# Fitting a nanobody to a greasy patch with a charged rim

The site on this DUF982 domain-containing protein from an unclassified Mesorhizobium poses a mixed chemical problem. A binder must cover hydrophobic side chains on a helix and nearby loops while accommodating acidic and basic neighbors.

Target: MHDRTFSTPVALTVGAGYKRTIASFSEMHEFLTEFPPSRRRLSYGAAVKACEAARAGEISAEAARDALITFAVTAGILWPAAQPAVSVKPVVRGLGGYAA

Starting nanobody: QVKLEESGGGLVQAGGSLRLSCAASERLSSSYLAAWFRQAPGAEREFVAVISGSNGSTYYADSVKGRFTISRDNAKVTVYLQMNNLKREDTAVYFCAVYNLRAYTSAGIPIAYWGQGTQVTVSS

In silico complex, binder last:
Amino acid sequence: MHDRTFSTPVALTVGAGYKRTIASFSEMHEFLTEFPPSRRRLSYGAAVKACEAARAGEISAEAARDALITFAVTAGILWPAAQPAVSVKPVVRGLGGYAA
Amino acid sequence: QVKLEESGGGLVQAGGSLRLSCAASERLSSSYLAAWFRQAPGAEREFVAVISGSNGSTYYADSVKGRFTISRDNAKVTVYLQMNNLKREDTAVYFCAVYNLRAYTSAGIPIAYWGQGTQVTVSS
Repeated sequence: MHDRTFSTPVALTVGAGYKRTIASFSEMHEFLTEFPPSRRRLSYGAAVKACEAARAGEISAEAARDALITFAVTAGILWPAAQPAVSVKPVVRGLGGYAA
Repeated sequence: QVKLEESGGGLVQAGGSLRLSCAASERLSSSYLAAWFRQAPGAEREFVAVISGSNGSTYYADSVKGRFTISRDNAKVTVYLQMNNLKREDTAVYFCAVYNLRAYTSAGIPIAYWGQGTQVTVSS
């Protein structure tokens, strides 16, 4: 059975700030399995279930990708690990939309 | 593109309640993820709550679970954060964020939009 891929990869922050790109169900599964047990909170369980469902053909690749992004947001691991400055608009502005 | 305007912050006594609003300049379709973050003085921004545009699933930080509720209006233009039983440790600037799950920058960064922040101060 061929590993299915996302149409757009998801970039995550891992370890000491390294970029990790998840582009397939297999990579998503591997990432979730490697994720530290002490941080498996919030939407982690939903991401695991979505990955399993997608590999079984029960939901779309886009739905699994959405669950991965939701987990990444709740865990604060989207690449890059950006946050709004107190006095400055977030990186979204001018994205074009990003403000640096 | 999407502009977000937060309101509802202010000074409140411990045990009190506040309702934050985040008004978007356009309808937030099912491809959007809406979230609240907060940042206390001298601290890093932390996740508070999220609601999925596709199925309405919600998730909360452990520190606010059972006290805070994220929701949105039927028109999917306004996102709310109902904050009950407020504590001094809830004092922070609260930020609304919206992520477009179908769009990335050339660097692979998800497109996200942020509000300006609204101050919540909980006095004892």

All structures and changes in binding here come from computation, not experiment. Numbering runs sequentially along each chain rather than following an antibody scheme. Every edit is in the binder, and each mutant is compared with the working design, the best so far.

## Y59E, G108D and A112V

Do these edits leave binding unchanged?

Prediction: Yes, roughly. In CDR2, Y59 packs against target L42, S43, A46 and T70, whereas glutamate keeps only L42. In CDR3, D108 reaches target P9, and position 112 stays out of contact. The pose shifts and adds framework contacts with target Q83 and V86, perhaps offsetting the lost ring. The starting design stays.

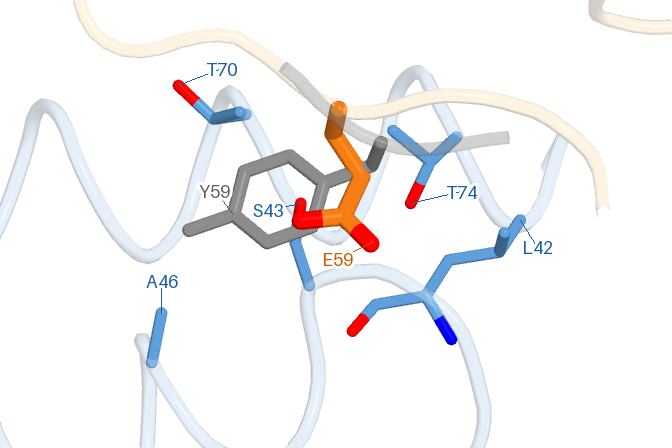
Y59E beside target L42, S43, A46 and T70, with the old side chain gray, the new one orange and target residues blue. Dashes in these pictures mark polar contacts in a single prediction; the description keeps to bonds found in a majority of the models.

## L33I, Y99R and Y113L

What is the expected effect of this trio?

Prediction: Weaker binding, with no reliable pose. L33 in CDR1 covers target T70 and V73, Y99 in CDR3 covers V73 and L78, and binder Y113 has no steady partner. Arginine may suit that greasy surface poorly, though its effect is not isolated.

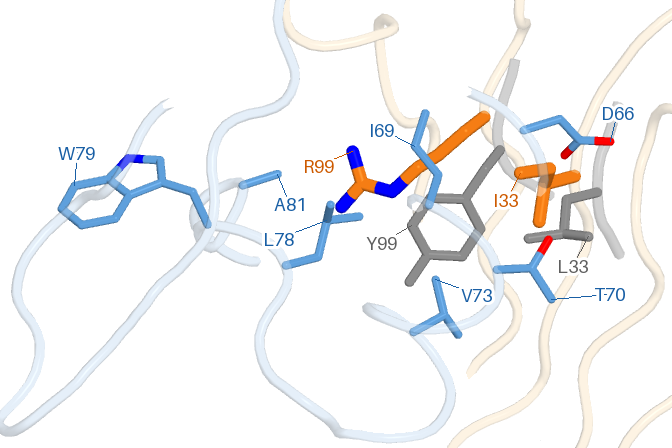
L33I and Y99R near target T70, V73 and L78.

## Y99F and L101P

Is a colleague right to think this mutant binds more poorly?

Prediction: Yes, far more poorly, and its placement is uncertain. Binder L101 packs against target D66 and I69 and hydrogen-bonds to R65 through its backbone. Proline lacks an amide hydrogen and constrains the loop, making it a likelier culprit than the hydroxyl lost at 99.

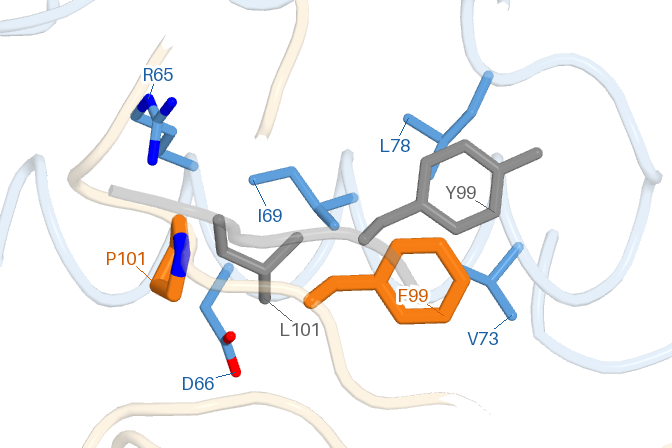
L101P and Y99F near target R65, D66, I69, V73 and L78.

## L101R and I109L

Does this pair compromise binding?

Prediction: Yes, and no dependable pose emerges. Arginine might pair with target D66, but it also brings charge near R65 and removes the leucine covering I69. I109L reshapes the CDR3 side chain resting on target W79, so either edit could contribute.

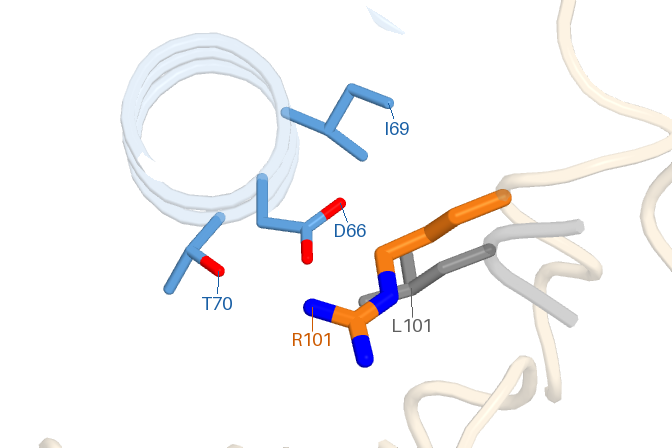
L101R near target D66, I69 and T70.

## Y99N and L101E

Is binding the same after these edits?

Prediction: No, it drops sharply, leaving the pose unresolved. Both side chains that cover target I69, V73 and L78 become polar. Lost hydrophobic packing is a plausible cause, and glutamate may also be repelled by target D66.

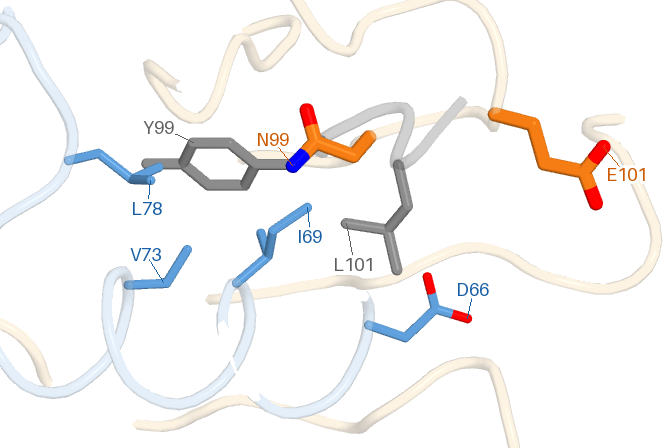
Y99N and L101E laid onto the earlier pose, near target D66, I69, V73 and L78.

## Y99W, I109Y and Y113F

In short, what should these aromatic edits do?

Prediction: Little overall. In a shifted pose, W99 covers target V73 and L78 as tyrosine does, Y109 adds P80 to the W79 contact, and F113 stays unengaged. Larger rings seem tolerated without benefit, and the starting design remains the working design.

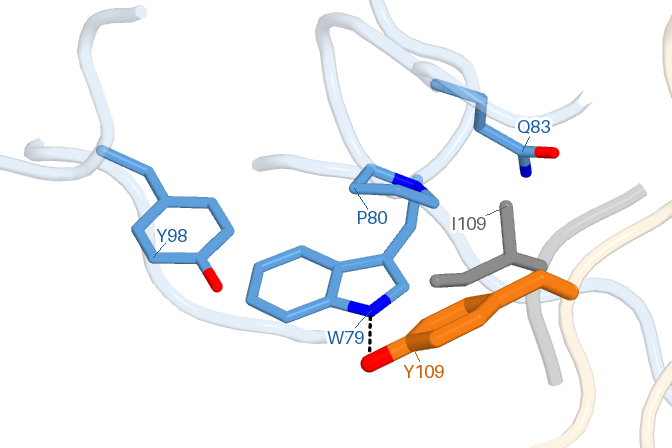
I109Y near target W79, P80 and Q83.

## G108N and I109T

Is it true that this mutant is the weaker binder?

Prediction: No, it binds more strongly. G108 only grazes target A11, but asparagine packs against P9 and forms a backbone-to-backbone hydrogen bond with A11. T109 keeps the packing on target W79 and adds a hydrogen bond to its backbone. As the pose shifts, binder P110 also reaches target I69. Better anchoring of CDR3 may explain the gain, and both edits enter the working design.

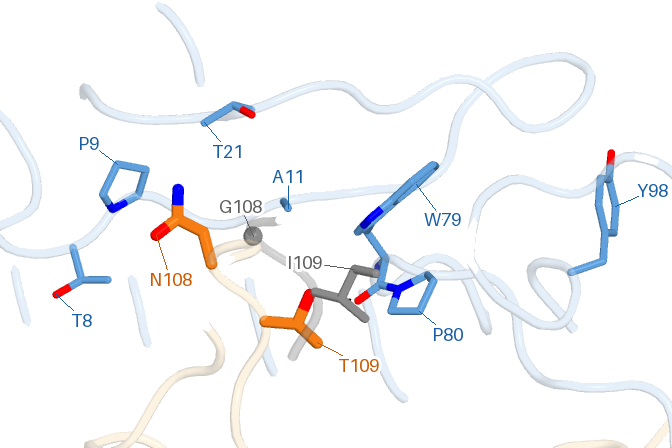
G108N and I109T near target P9, A11 and W79.

## L33Y, V50A and A107S

Do these edits harm binding?

Prediction: Yes, severely, and the complex cannot be modelled with confidence. Binder V50 only brushes target T74, and binder A107 lightly touches A11, K19 and W79. L33 has firmer contacts to lose, and tyrosine may crowd target T70 and V73.

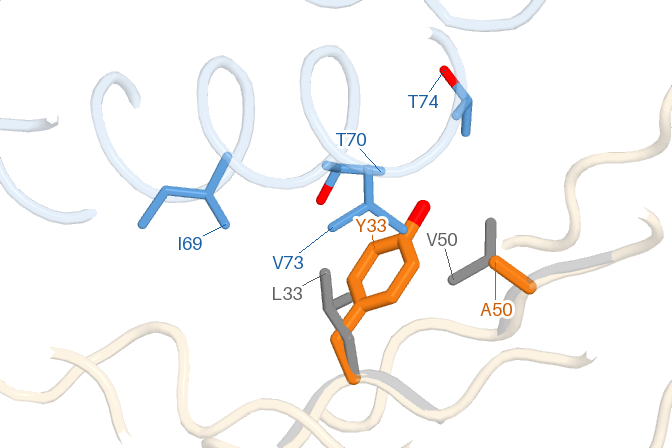
L33Y and V50A laid onto the earlier pose, near target T70, V73 and T74.

## L33G, Y99F and R102L

Does binding hold steady in this mutant?

Prediction: No, it falls steeply, without a trustworthy pose. Glycine removes the side chain over target T70 and V73, and leucine cannot replace the salt bridges from binder R102 to target E62 and D66. Either loss could matter, so the effect of Y99F remains unclear.

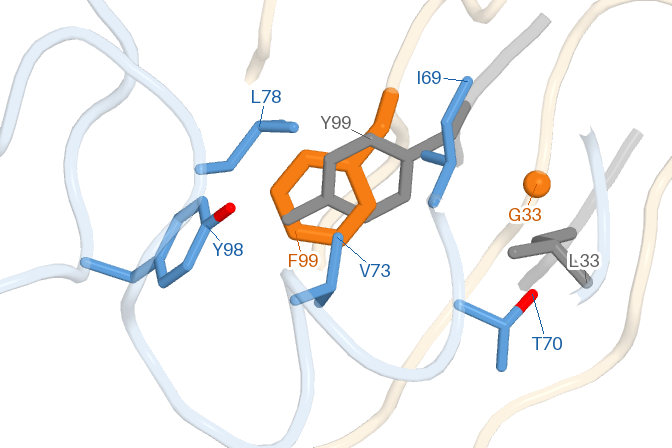
Y99F and L33G near target T70, V73 and L78.

## L33F, L101H and A107S

What should a brief report say about this combination?

Prediction: Binding is greatly diminished, and the pose is in doubt. Rings replace both leucines lying against the target helix from D66 to V73, and may fit it less well. A107S alters only a light contact, though its share is unknown.

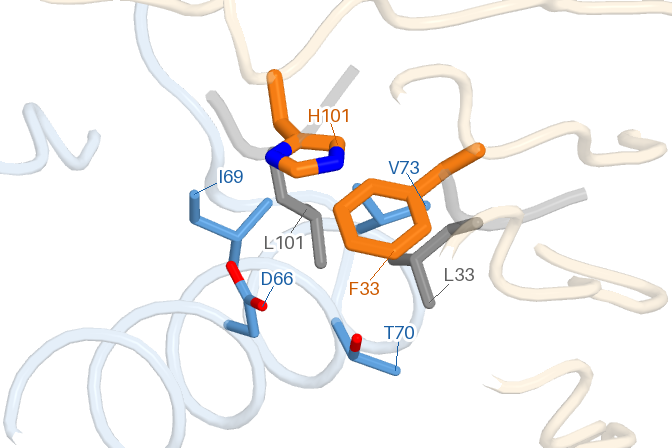
L101H and L33F near target D66, I69, T70 and V73.

## A107D and P110V

Would a colleague be right to expect poorer binding here?

Prediction: No, binding strengthens. The light touch of A107 gives way to a backbone hydrogen bond between D107 and target K19, whose positive charge may also favor aspartate. V110 covers target I69 and L78 as proline does. The pose shifts, costing binder T109 its hold on target W79 and binder Y104 its hydrogen bond to R65, so contacts only partly explain the gain. Both edits are carried forward.

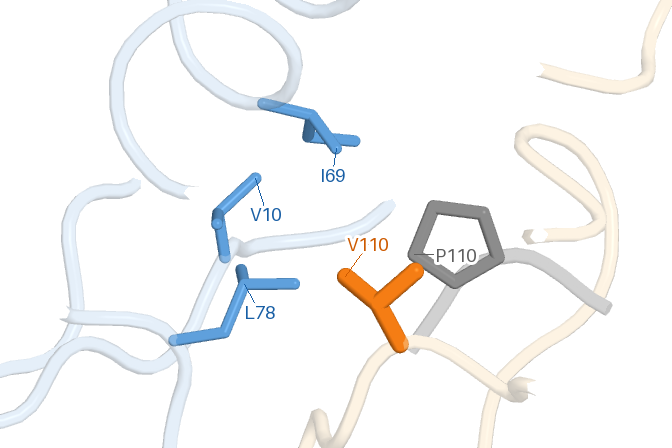
P110V near target V10, I69 and L78.

## A35I, Y59V and L101W

Is binding compromised by this set?

Prediction: Yes, heavily. I35 in CDR1 turns a graze of target V73 into packing, while V59 keeps L42 but trades S43 and T70 for T74. W101 packs against target E62 and I69, losing D66 and the backbone bond to R65. The salt bridge from binder R102 to target D66 and the bond from binder N108 to target A11 also break, suggesting that CDR3 is displaced.

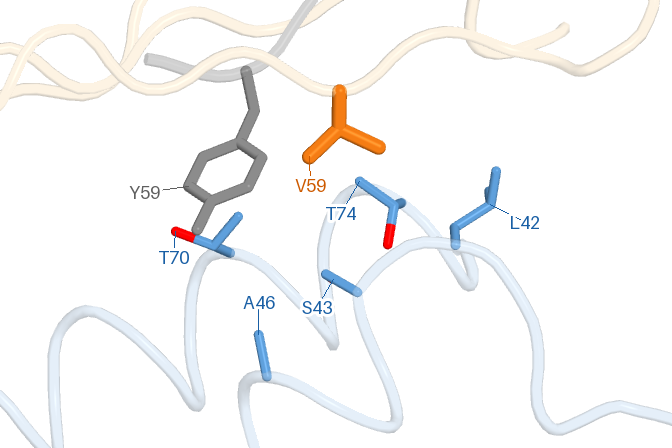
Y59V near target L42, S43, T70 and T74.

## T109Q and A112S

Do these edits leave binding as it is?

Prediction: Yes, about the same. Glutamine packs against target W79 and P80, which threonine now only skims, and position 112 remains out of contact. Extra packing here seems to earn little, and neither edit is kept.

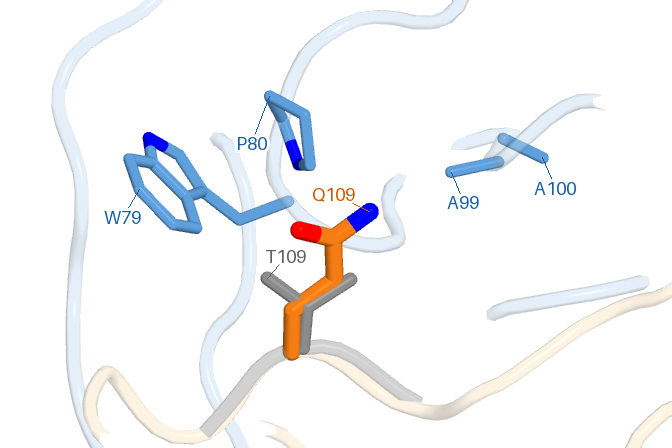
T109Q near target W79 and P80.

## V110L and A112K

What effect is expected from this pair?

Prediction: Diminished binding. Leucine still covers target I69 and L78, and K112 finds no steady partner. In the shifted pose, binder Y104 regains target R65, but binder N108 loses its backbone bond to A11. The longer side chain at 110 may push the loop away from that strand.

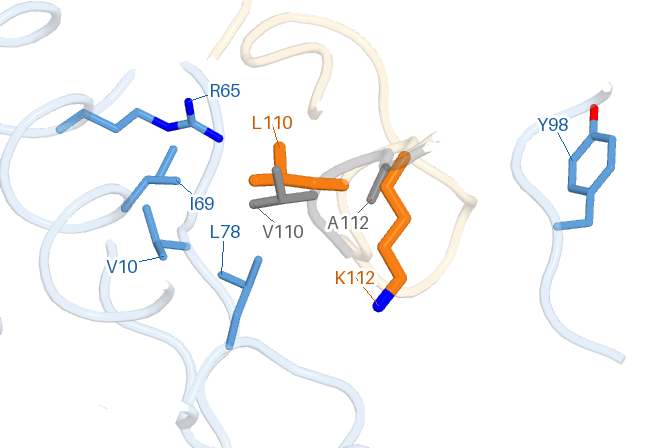
V110L and A112K, with target V10, R65, I69 and L78.

## S52T, N55G and N100D

Does this mutant bind more poorly, as a colleague suspects?

Prediction: No, it binds better. None of the three original residues contacts the target steadily. Afterwards, T52 in CDR2 just grazes target T70, while G55 and D100 remain uninvolved. The pose shifts and binder R102 packs against target E62. These contacts explain little, so the benefit may lie in loop shape. All three edits join the working design.

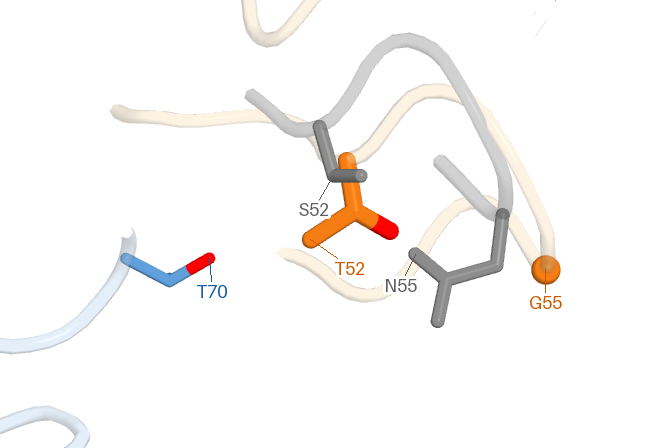
S52T and N55G, with target T70.

## N108G and V110P

Does restoring these starting residues cost binding?

Prediction: Yes, binding weakens. Glycine gives up the packing on target P9 and the backbone bond to A11, while proline still covers I69 and L78. Binder D107 and T109 gain contacts with target W79, but these apparently do not compensate.

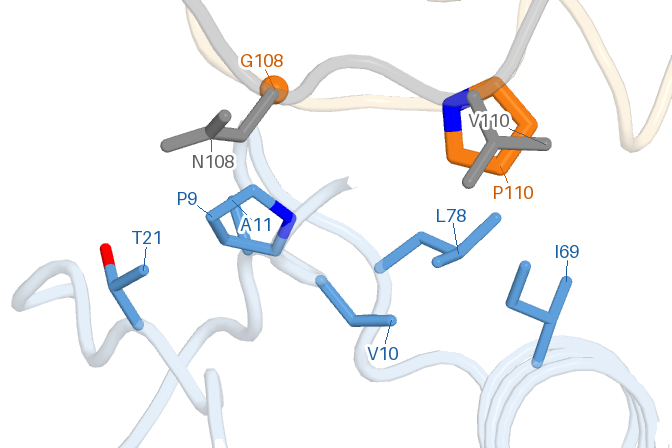
N108G and V110P near target P9, A11, I69 and L78.

## L101I and D107G

Is binding unaffected by these edits?

Prediction: No, it goes down. Isoleucine keeps target R65 and I69 but loses D66, and G107 loses the bond to K19. The pose shifts so that binder T109 meets target T8 and P9, while binder N108 releases P9 and A11. Either edit could be unsettling the loop.

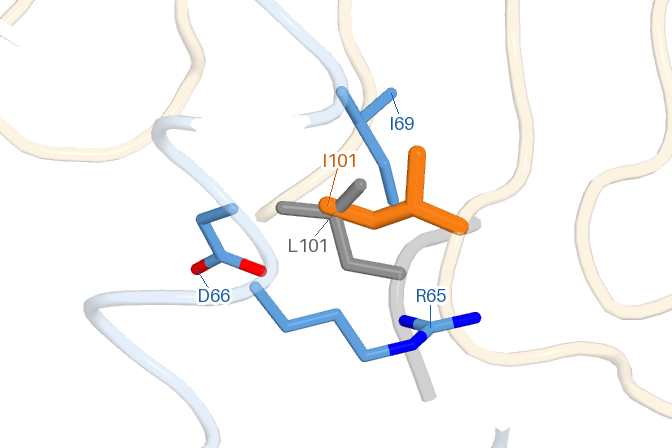
L101I near target R65, D66 and I69.

## T52R, Y59R and Y99Q

Briefly, how is this mutant expected to fare?

Prediction: Much worse, with no credible pose. Arginines replace the threonine grazing target T70 and the tyrosine covering L42, S43 and T70, possibly bringing like charge near target R41. Glutamine removes the ring over target V73 and L78. The individual costs cannot be separated.

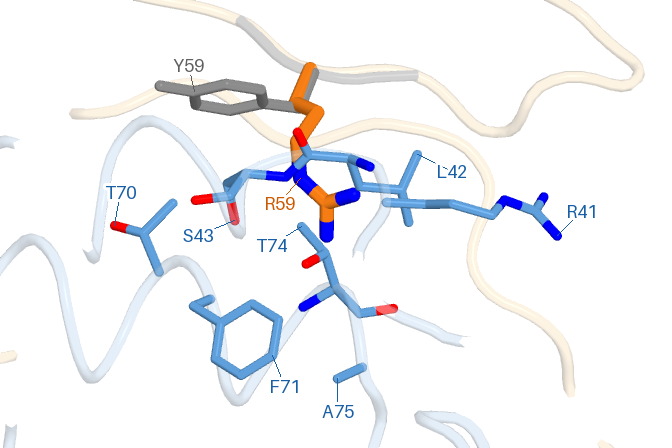
Y59R laid onto the earlier pose, near target R41, L42, S43 and T70.

## What this target wants

The best design carries S52T, N55G, N100D, A107D, G108N, I109T and P110V. It is predicted to bind far better than the start, with a confidently modelled interface.

Final design: QVKLEESGGGLVQAGGSLRLSCAASERLSSSYLAAWFRQAPGAEREFVAVITGSGGSTYYADSVKGRFTISRDNAKVTVYLQMNNLKREDTAVYFCAVYDLRAYTSDNTVIAYWGQGTQVTVSS

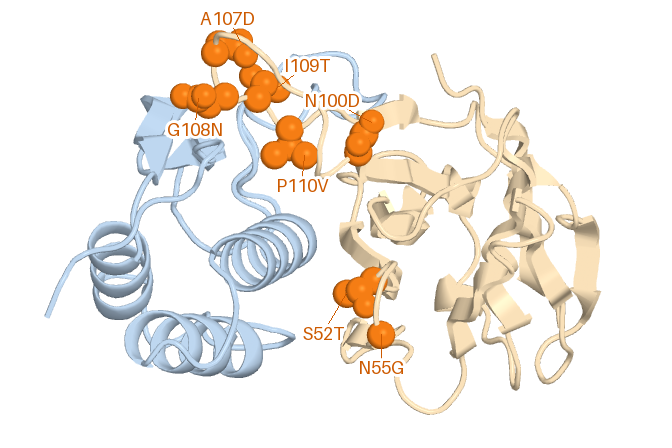
The final complex, with the target pale blue, the binder pale orange and side chains that differ from the start as orange spheres.

The predictions favor a hydrophobic core over target I69, T70, V73 and L78: leucines at binder positions 33 and 101, tyrosine or tryptophan at 99, and a compact valine at 110. Binder F37, F47 and Y59 extend the cover over target V73, T74 and L42, although Y59 appears replaceable in some settings.

At the rim, they favor keeping the salt bridges from binder R102 to target E62 and D66, and from binder D62 to target R41. Binder D107 and N108 supply backbone hydrogen bonds to target K19 and A11, whereas added packing from position 109 onto target W79 and P80 brings no evident gain.

They argue against replacing either core leucine, putting a nonaromatic polar residue at 99, or loosening CDR3 from target A11. Because every mutant combines edits, these preferences are inferred from patterns and not from isolated changes.